# Fitting a nanobody to a mixed surface on ExbD/TolR

A surface that mixes oily and charged side chains poses a double problem: a binder must cover the hydrocarbon without stranding charges away from water. The site on the biopolymer transport protein ExbD/TolR from Bacteroidales presented this mixture across helix, strand and loop.

Target sequence, possibly a single domain: MLLPQGKQQTSAKPLTRVIIDKDLNFYAGFGNEKEQPLQLAELTTFLQACADKEPEMYVALYADESVPYREIVRILNIANENHFKMVLATRPPEEK

Starting nanobody: EVQLVESGGGLVQPGGSLRLSCAASGFTVKDNLMSWVRQAPGKGLEWIGRILPIGVAFYNPSLKSLVTISRDNSKNTLYLQMNSLRAEDTATYYCAKLRMPTFKDYEFSPDKDYWGQGTTVTVSS

In silico complex, binder last:
């Protein structure tokens, strides 16, 4: 089965997610789990575990609108240095 | 009801190894962040490490080379392997299911922390 079957296409979120909140705290999640707090130093270890389970993954980076651009670039550089495919993602439309 | 029961403590010689177990009921270990914490006599609590649902573990840097956290999901059991034990590792060891803030639930949740009764490890000649 090569096409994304219904569940991934309906309300599906990216498999691997990294979130930066307005206070520059990091959270990350894989699959259907809730995002858990991480320290920046723990990020590459977490992402490698995700890649081990899903080698074709990309990492969706969600950042609060107030996060300085330099912090976004910092995270993208870390991903590039460690060969993770990371893309900036817009937040899904949902109420907070 | 949530229960955590540690076992495997005892007397061990310096340089020895010991594996502690934490049998869980009332929830699934695999789906939850799980932690190990210790308290030496007369001291405060010291965090040892945690294991995330994906299976990766993170450790207190001062203990990282001495400990390994693992789990057996078929037995719903968390483990702490300790190696090269020293007298200063004498403590009561607890497994815990601790509340963690999440991105969507950043406010403090009404859920509480769950702790086992602890198992005592004594490292002595």

All structures were computed, and every verdict on binding was predicted from a model's interface score rather than measured. Each mutant was compared with the best design so far, called the parent. Numbering is sequential along each chain, and residues belong to the nanobody unless assigned to the target.

## 1. p.Arg50Gly + p.Pro53Met + p.Tyr106Gln

In the binding loop CDR2, Arg50 formed a salt bridge with target Glu42, and Pro53 touched target Glu33. Tyr106, in CDR3, had no steady partner. Predicted affinity fell sharply, and no reliable pose emerged. Losing the charge pair was one plausible cause.

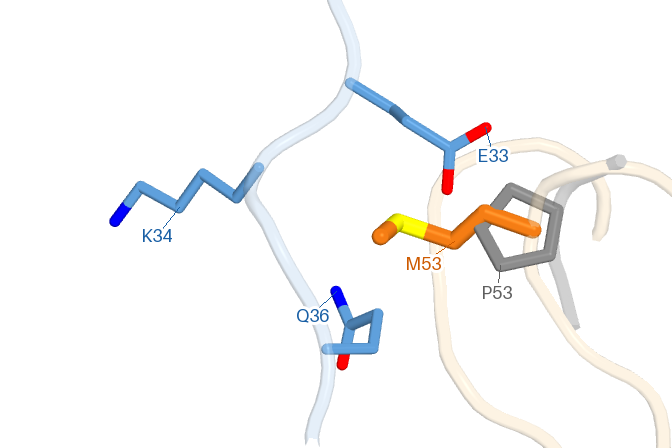
The p.Pro53Met substitution is overlaid on the parent's pose near target Glu33, Lys34 and Gln36, with the old side chain gray, the new orange and target residues blue. Each close-up shows one of several predicted models, with close polar atoms joined by dashes; the text follows the consensus of the predictions, so the two can differ.

## 2. p.Pro53Arg + p.Ile54Trp

Pro53 met target Glu33, while Ile54 nestled among target Phe30, Phe46, Ala49, Cys50 and Lys53. The mutant was far inferior by the score and could not be placed confidently. Tryptophan may have crowded this largely hydrophobic patch, or losing proline may have loosened the loop.

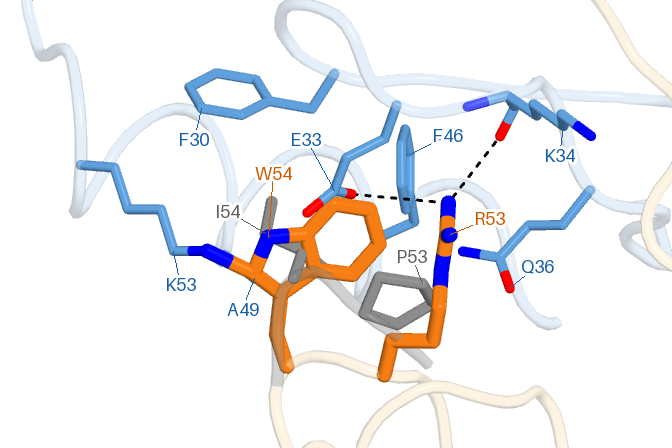
Substitutions p.Pro53Arg + p.Ile54Trp are shown with target Phe30, Glu33 and Phe46.

## 3. p.Met100Gln + p.Ser109Thr

In CDR3, Met100 grazed target Gln36 and Pro37, and Ser109 made no lasting contact. The pair was predicted to be helpful, and the mutant became the parent. The pose shifted, but neither new residue held a steady contact that explained the gain.

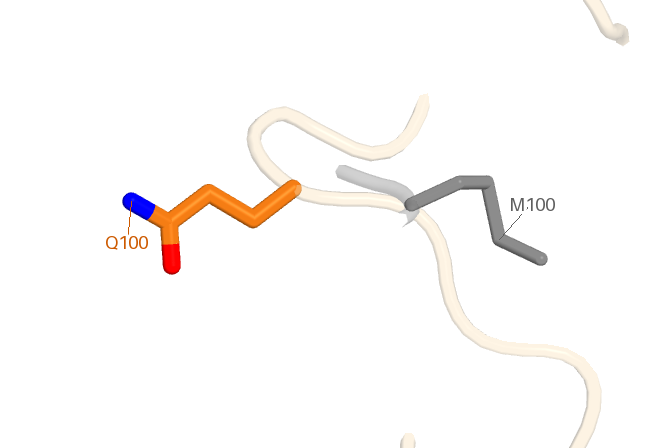
The p.Met100Gln substitution is shown with the old binder overlaid on the new pose.

## 4. p.Pro53Gly + p.Ile54Val

Pro53 now touched target Glu33 and Gln36, while Ile54 still occupied the hydrophobic patch. Predicted affinity dropped steeply, leaving no dependable pose. Glycine probably made the loop more flexible, and the shorter valine may have covered too little.

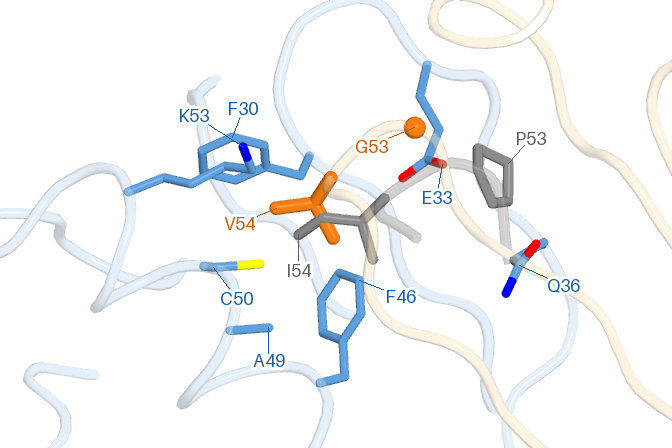
Substitutions p.Pro53Gly + p.Ile54Val appear beside target Phe30, Glu33, Gln36 and Phe46.

## 5. p.Pro53Thr + p.Ile54Arg + p.Phe58Ala

The same two residues changed along with Phe58, which lay against Glu42 and Thr45 on the target helix. The combination was predicted to be very harmful. No convincing pose remained, perhaps because a charge entered the oily patch while an aromatic contact was removed.

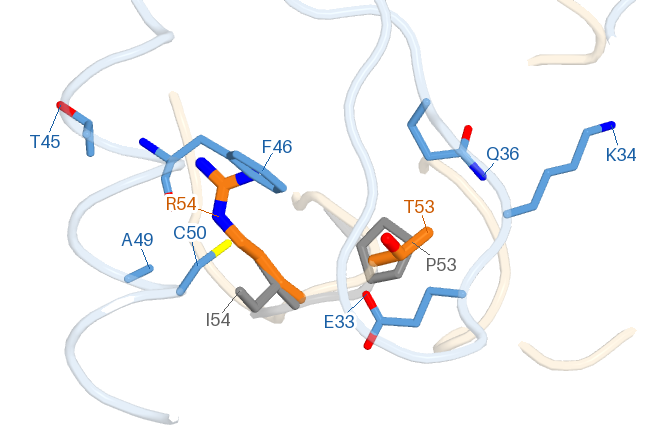
Substitutions p.Pro53Thr + p.Ile54Arg are overlaid on the parent's pose near target Glu33 and Phe46.

## 6. p.Pro101Val + p.Phe108Leu

In CDR3, Pro101 rested on target Pro37, and Phe108 lacked a steady partner. Predicted affinity rose, and both substitutions were kept.

In a shifted pose, Val101 contacted target Tyr27 and Glu35, forming a backbone-to-backbone hydrogen bond with the latter. Leu108 met target Ile19 and Tyr27. Nearby, Phe103 gained target Ile19 and Glu35, and Arg99 reached target Pro37. Unlike proline, valine has a backbone NH to donate, which may have helped the loop pair with the target strand, although either substitution could have contributed.

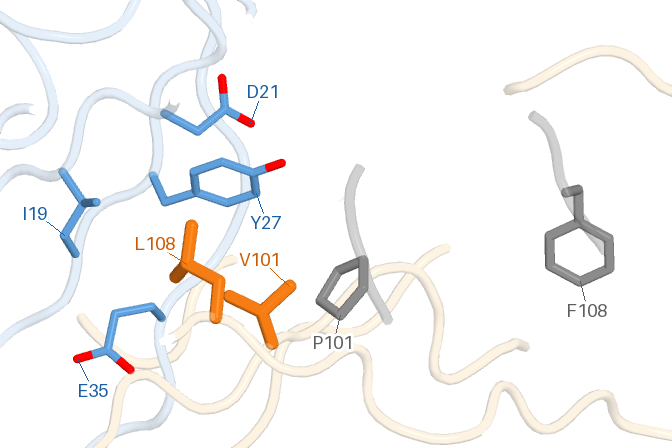
Substitutions p.Pro101Val + p.Phe108Leu appear near target Ile19, Tyr27 and Glu35, with the old binder overlaid on the new pose.

## 7. p.Phe58Met + p.Thr102Ile

Phe58 leaned on target Glu42 and Thr45, while Thr102 brushed target Lys34 and Glu35. The change was expected to reduce affinity greatly. Met58 kept both partners and added target Leu38, and Ile102 skimmed target Glu35. Lys97, however, approached target Lys34, so charge repulsion or the missing ring may have been responsible.

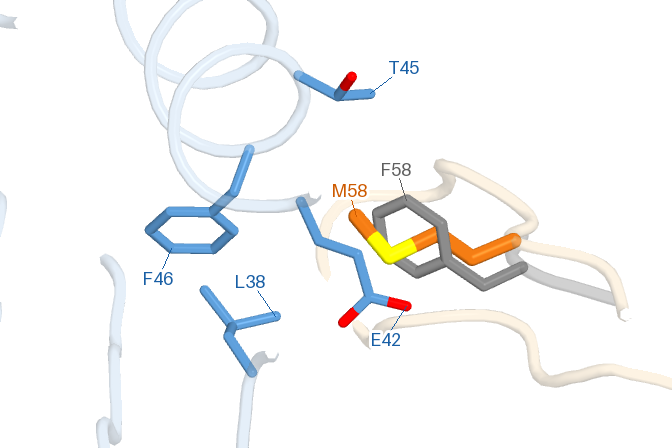
The p.Phe58Met substitution is shown with target Leu38, Glu42, Thr45 and Phe46.

## 8. p.Gln100Met + p.Val101Pro + p.Thr109Ser

Gln100 grazed target Lys34 and Glu35, Val101 held target Tyr27 and Glu35, and Thr109 had no steady contact. Restoring the three starting residues was far inferior by the score. The pose moved, placing Met100 on target Gln36 and Pro101 on target Pro37. The backbone hydrogen bond vanished, and Phe103 and Tyr106 left target Tyr62, suggesting a poorly seated CDR3.

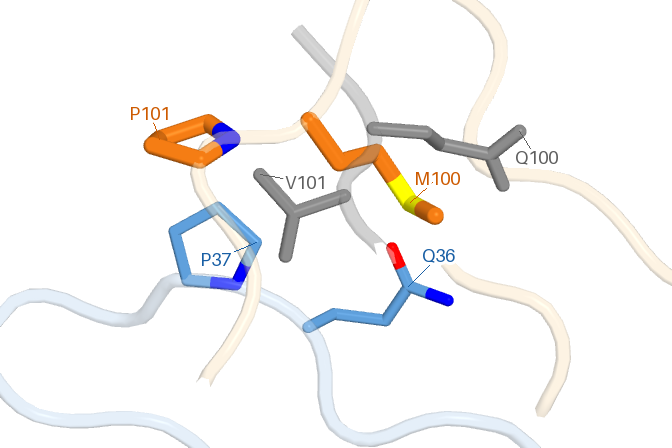
Substitutions p.Gln100Met + p.Val101Pro appear near target Gln36 and Pro37, with the old binder overlaid on the new pose.

## 9. p.Thr102Ser + p.Tyr106Gly

Thr102 lightly touched target Lys34 and Glu35, whereas Tyr106 lay against target Tyr62, Arg91 and Pro92. The pair was predicted to be harmless but offered no clear gain, so the parent stayed. Ser102 kept the light contacts, and Gly106 only brushed target Met1. The tyrosine's packing was apparently dispensable.

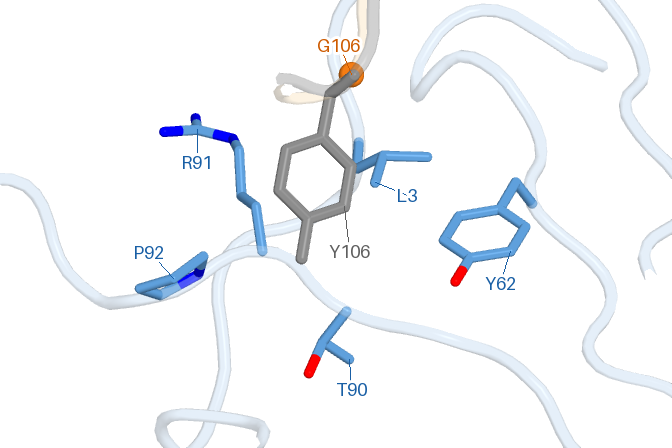
The p.Tyr106Gly substitution is shown with target Tyr62, Arg91 and Pro92.

## 10. p.Pro53Asn + p.Phe103Asn

Pro53 met target Glu33 and Gln36. Phe103 contacted target Ile19, Tyr62 and Glu35, its backbone hydrogen-bonding to the last. Predicted affinity fell heavily. As the pose shifted, Asn53 hydrogen-bonded to target Lys34 and Gln36, and Asn103 to target Leu24, while Val101 lost its backbone bond. The new polar contacts seemingly could not replace the former fit.

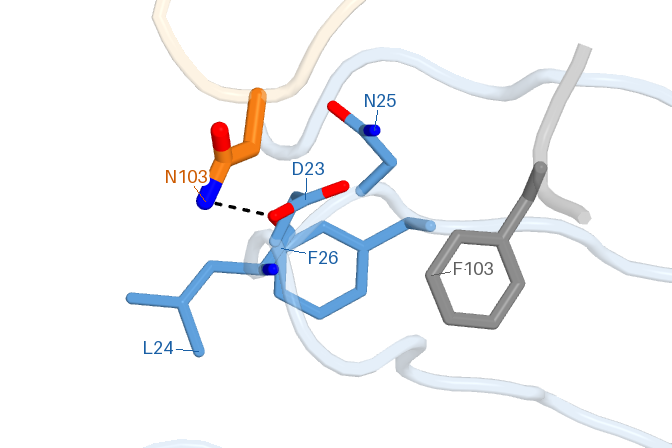
The p.Phe103Asn substitution appears near target Leu24 and Phe26, with the old binder overlaid on the new pose.

## 11. p.Ala57Ile + p.Tyr106Gly + p.Glu107Arg

Tyr106 covered target Tyr62, Arg91 and Pro92, while Ala57 in CDR2 and Glu107 in CDR3 had no steady partners. The mutant was superior by the score and became the parent.

None of the new residues touched the target consistently. Gln100 settled against target Lys34 and Gln36, while Arg99 and Asp111 lost some packing. The benefit was probably indirect and could not be assigned to one substitution.

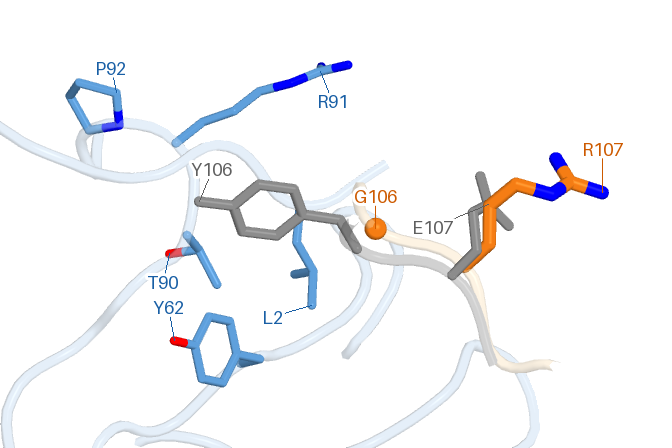
Substitutions p.Tyr106Gly + p.Glu107Arg are shown with target Tyr62, Arg91 and Pro92.

## 12. p.Gln100Ser + p.Asp111Tyr

Gln100 contacted target Lys34 and Gln36, and Asp111 in CDR3 formed a salt bridge with that lysine. The pair was predicted to be strongly harmful. Both replacements touched target Lys34, but neither could balance its charge, a likely cost alongside the lost contact with target Gln36.

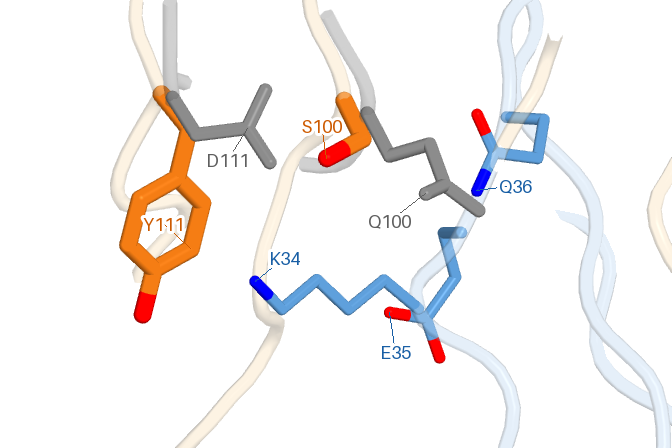
Substitutions p.Gln100Ser + p.Asp111Tyr appear beside target Lys34, Glu35 and Gln36.

## 13. p.Pro53Gln + p.Ile54Ser + p.Leu108Ile

Pro53 touched target Glu33 and Gln36, Ile54 filled the patch around target Phe46, and Leu108 met target Ile19 and Tyr27. Predicted affinity plunged. The nanobody adopted a different pose, with hydrogen bonds from Gln53 to target Lys34, Ser54 to target Glu33, and the Ile108 backbone to target Lys22 and Asp64. Losing the hydrophobic anchor at position 54 may have prompted this rearrangement.

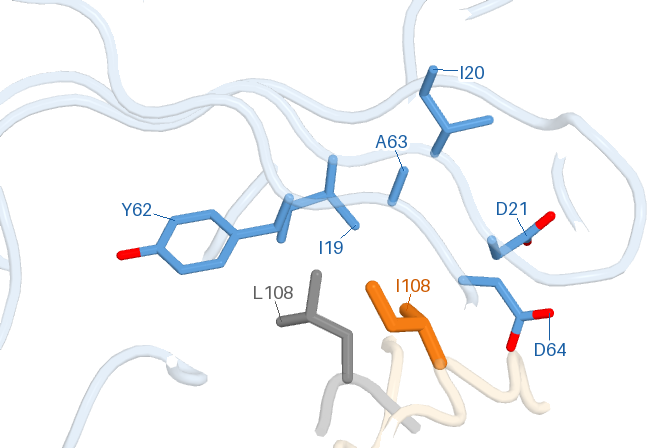
The p.Leu108Ile substitution appears near target Ile19, Tyr62 and Asp64, with the old binder overlaid on the new pose.

## 14. p.Val101Pro + p.Thr109Ser

Val101 touched target Tyr27 and bonded to the backbone of target Glu35, while Thr109 remained without a partner. This reversion was expected to reduce affinity substantially. Pro101 retained the tyrosine contact but not the hydrogen bond, and Lys97 neared the like charge of target Lys34. The result again implicated backbone pairing, although position 109 had also changed.

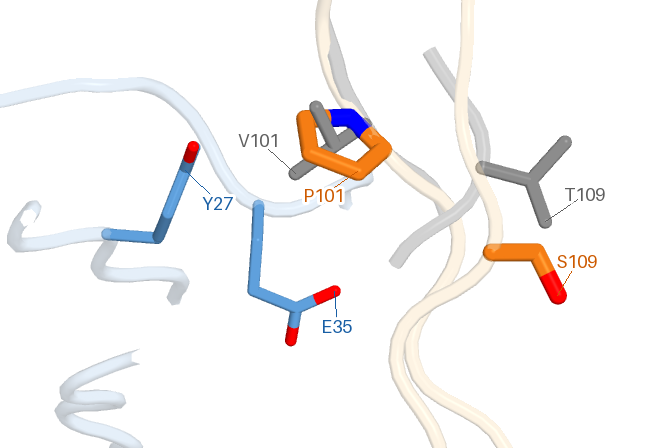
Substitutions p.Val101Pro + p.Thr109Ser are shown with target Tyr27 and Glu35.

## 15. p.Arg50Met + p.Phe103Arg

Arg50 paired with target Glu42, and Phe103 lay against target Ile19, Glu35 and Tyr62. The mutant was markedly inferior by the score, and its pose was uncertain. It probably suffered from removing a paired charge, adding one beside hydrophobic groups, or both.

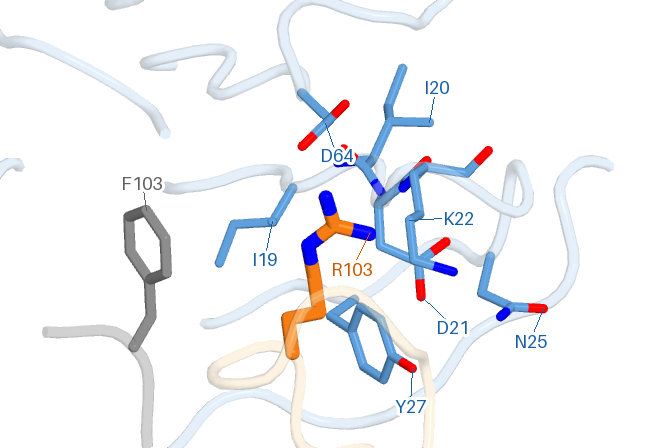
The p.Phe103Arg substitution is overlaid on the parent's pose near target Ile19, Asp21 and Tyr27.

## 16. p.Leu52Ile + p.Ile54Leu

Leu52 touched target Phe46, beside Ile54 in the hydrophobic patch. Predicted affinity fell, though less than with other replacements of Ile54. Ile52 added target Gln36, which Leu33 and Pro53 lost. Leu54 kept target Phe30, Phe46 and Lys53 but missed Ala49 and Cys50 on the same helix. Because these side chains are isomers, shape apparently mattered as well as hydrophobicity.

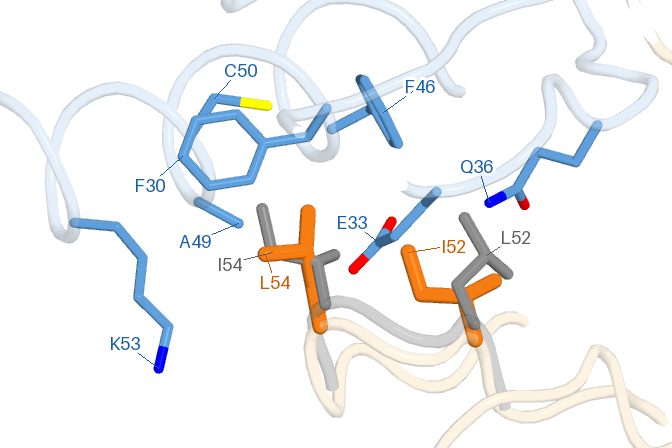
Substitutions p.Leu52Ile + p.Ile54Leu appear beside target Phe30, Phe46, Ala49 and Cys50.

## 17. p.Gln100Arg + p.Val101Lys + p.Thr102Tyr

Gln100 met target Lys34 and Gln36, Val101 held target Tyr27 and Glu35, and Thr102 grazed target Lys34. The set was predicted to be severely harmful. In a shifted pose, Tyr102 contacted target Lys34, but Arg100 brought positive charge near it, and Lys101 made only glancing contacts. Repulsion and lost backbone pairing were plausible causes.

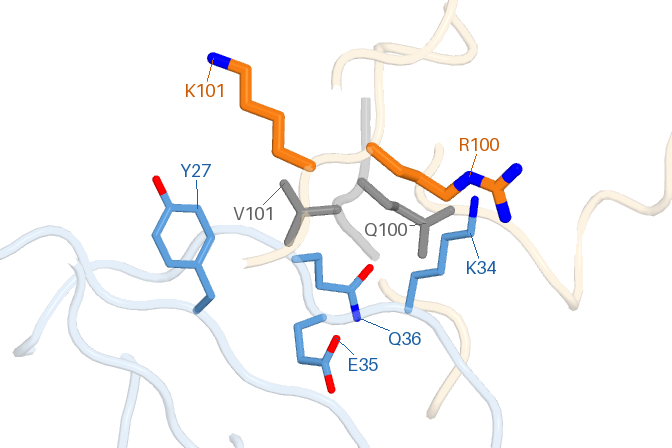
Substitutions p.Gln100Arg + p.Val101Lys appear near target Tyr27, Lys34 and Glu35, with the old binder overlaid on the new pose.

## What the predictions favored

Mutant 11 was the best design, far superior to the start by the score, with a confidently modelled interface. It carried p.Ala57Ile + p.Met100Gln + p.Pro101Val + p.Tyr106Gly + p.Glu107Arg + p.Phe108Leu + p.Ser109Thr.

Final nanobody: EVQLVESGGGLVQPGGSLRLSCAASGFTVKDNLMSWVRQAPGKGLEWIGRILPIGVIFYNPSLKSLVTISRDNSKNTLYLQMNSLRAEDTATYYCAKLRQVTFKDGRLTPDKDYWGQGTTVTVSS

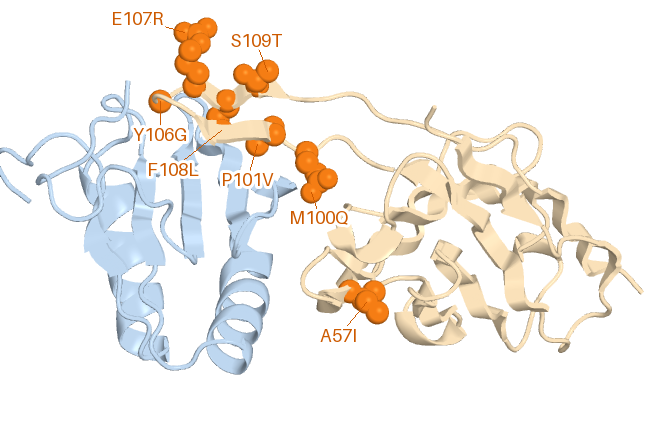
The final complex shows the target in pale blue and the binder in pale orange, with side chains changed from the start as orange spheres.

In CDR2, the predictions favored the original contacts: positive Arg50 opposite target Glu42, rigid Pro53 beside target Glu33 and Gln36, aromatic Phe58 against the helix, and hydrophobic Leu52 and Ile54 around target Phe46.

In CDR3, they favored Val101 pairing with the backbone of target Glu35, hydrophobic Phe103 and Leu108 around target Ile19, and neutral Gln100 with acidic Asp111 beside target Lys34. Position 106 needed no ring.

Because substitutions always came in groups, these individual preferences remained inferences. The predictions argued against reshaping positions 53 and 54, placing proline at 101, making 103 polar, removing either salt bridge, or bringing positive charge near target Lys34.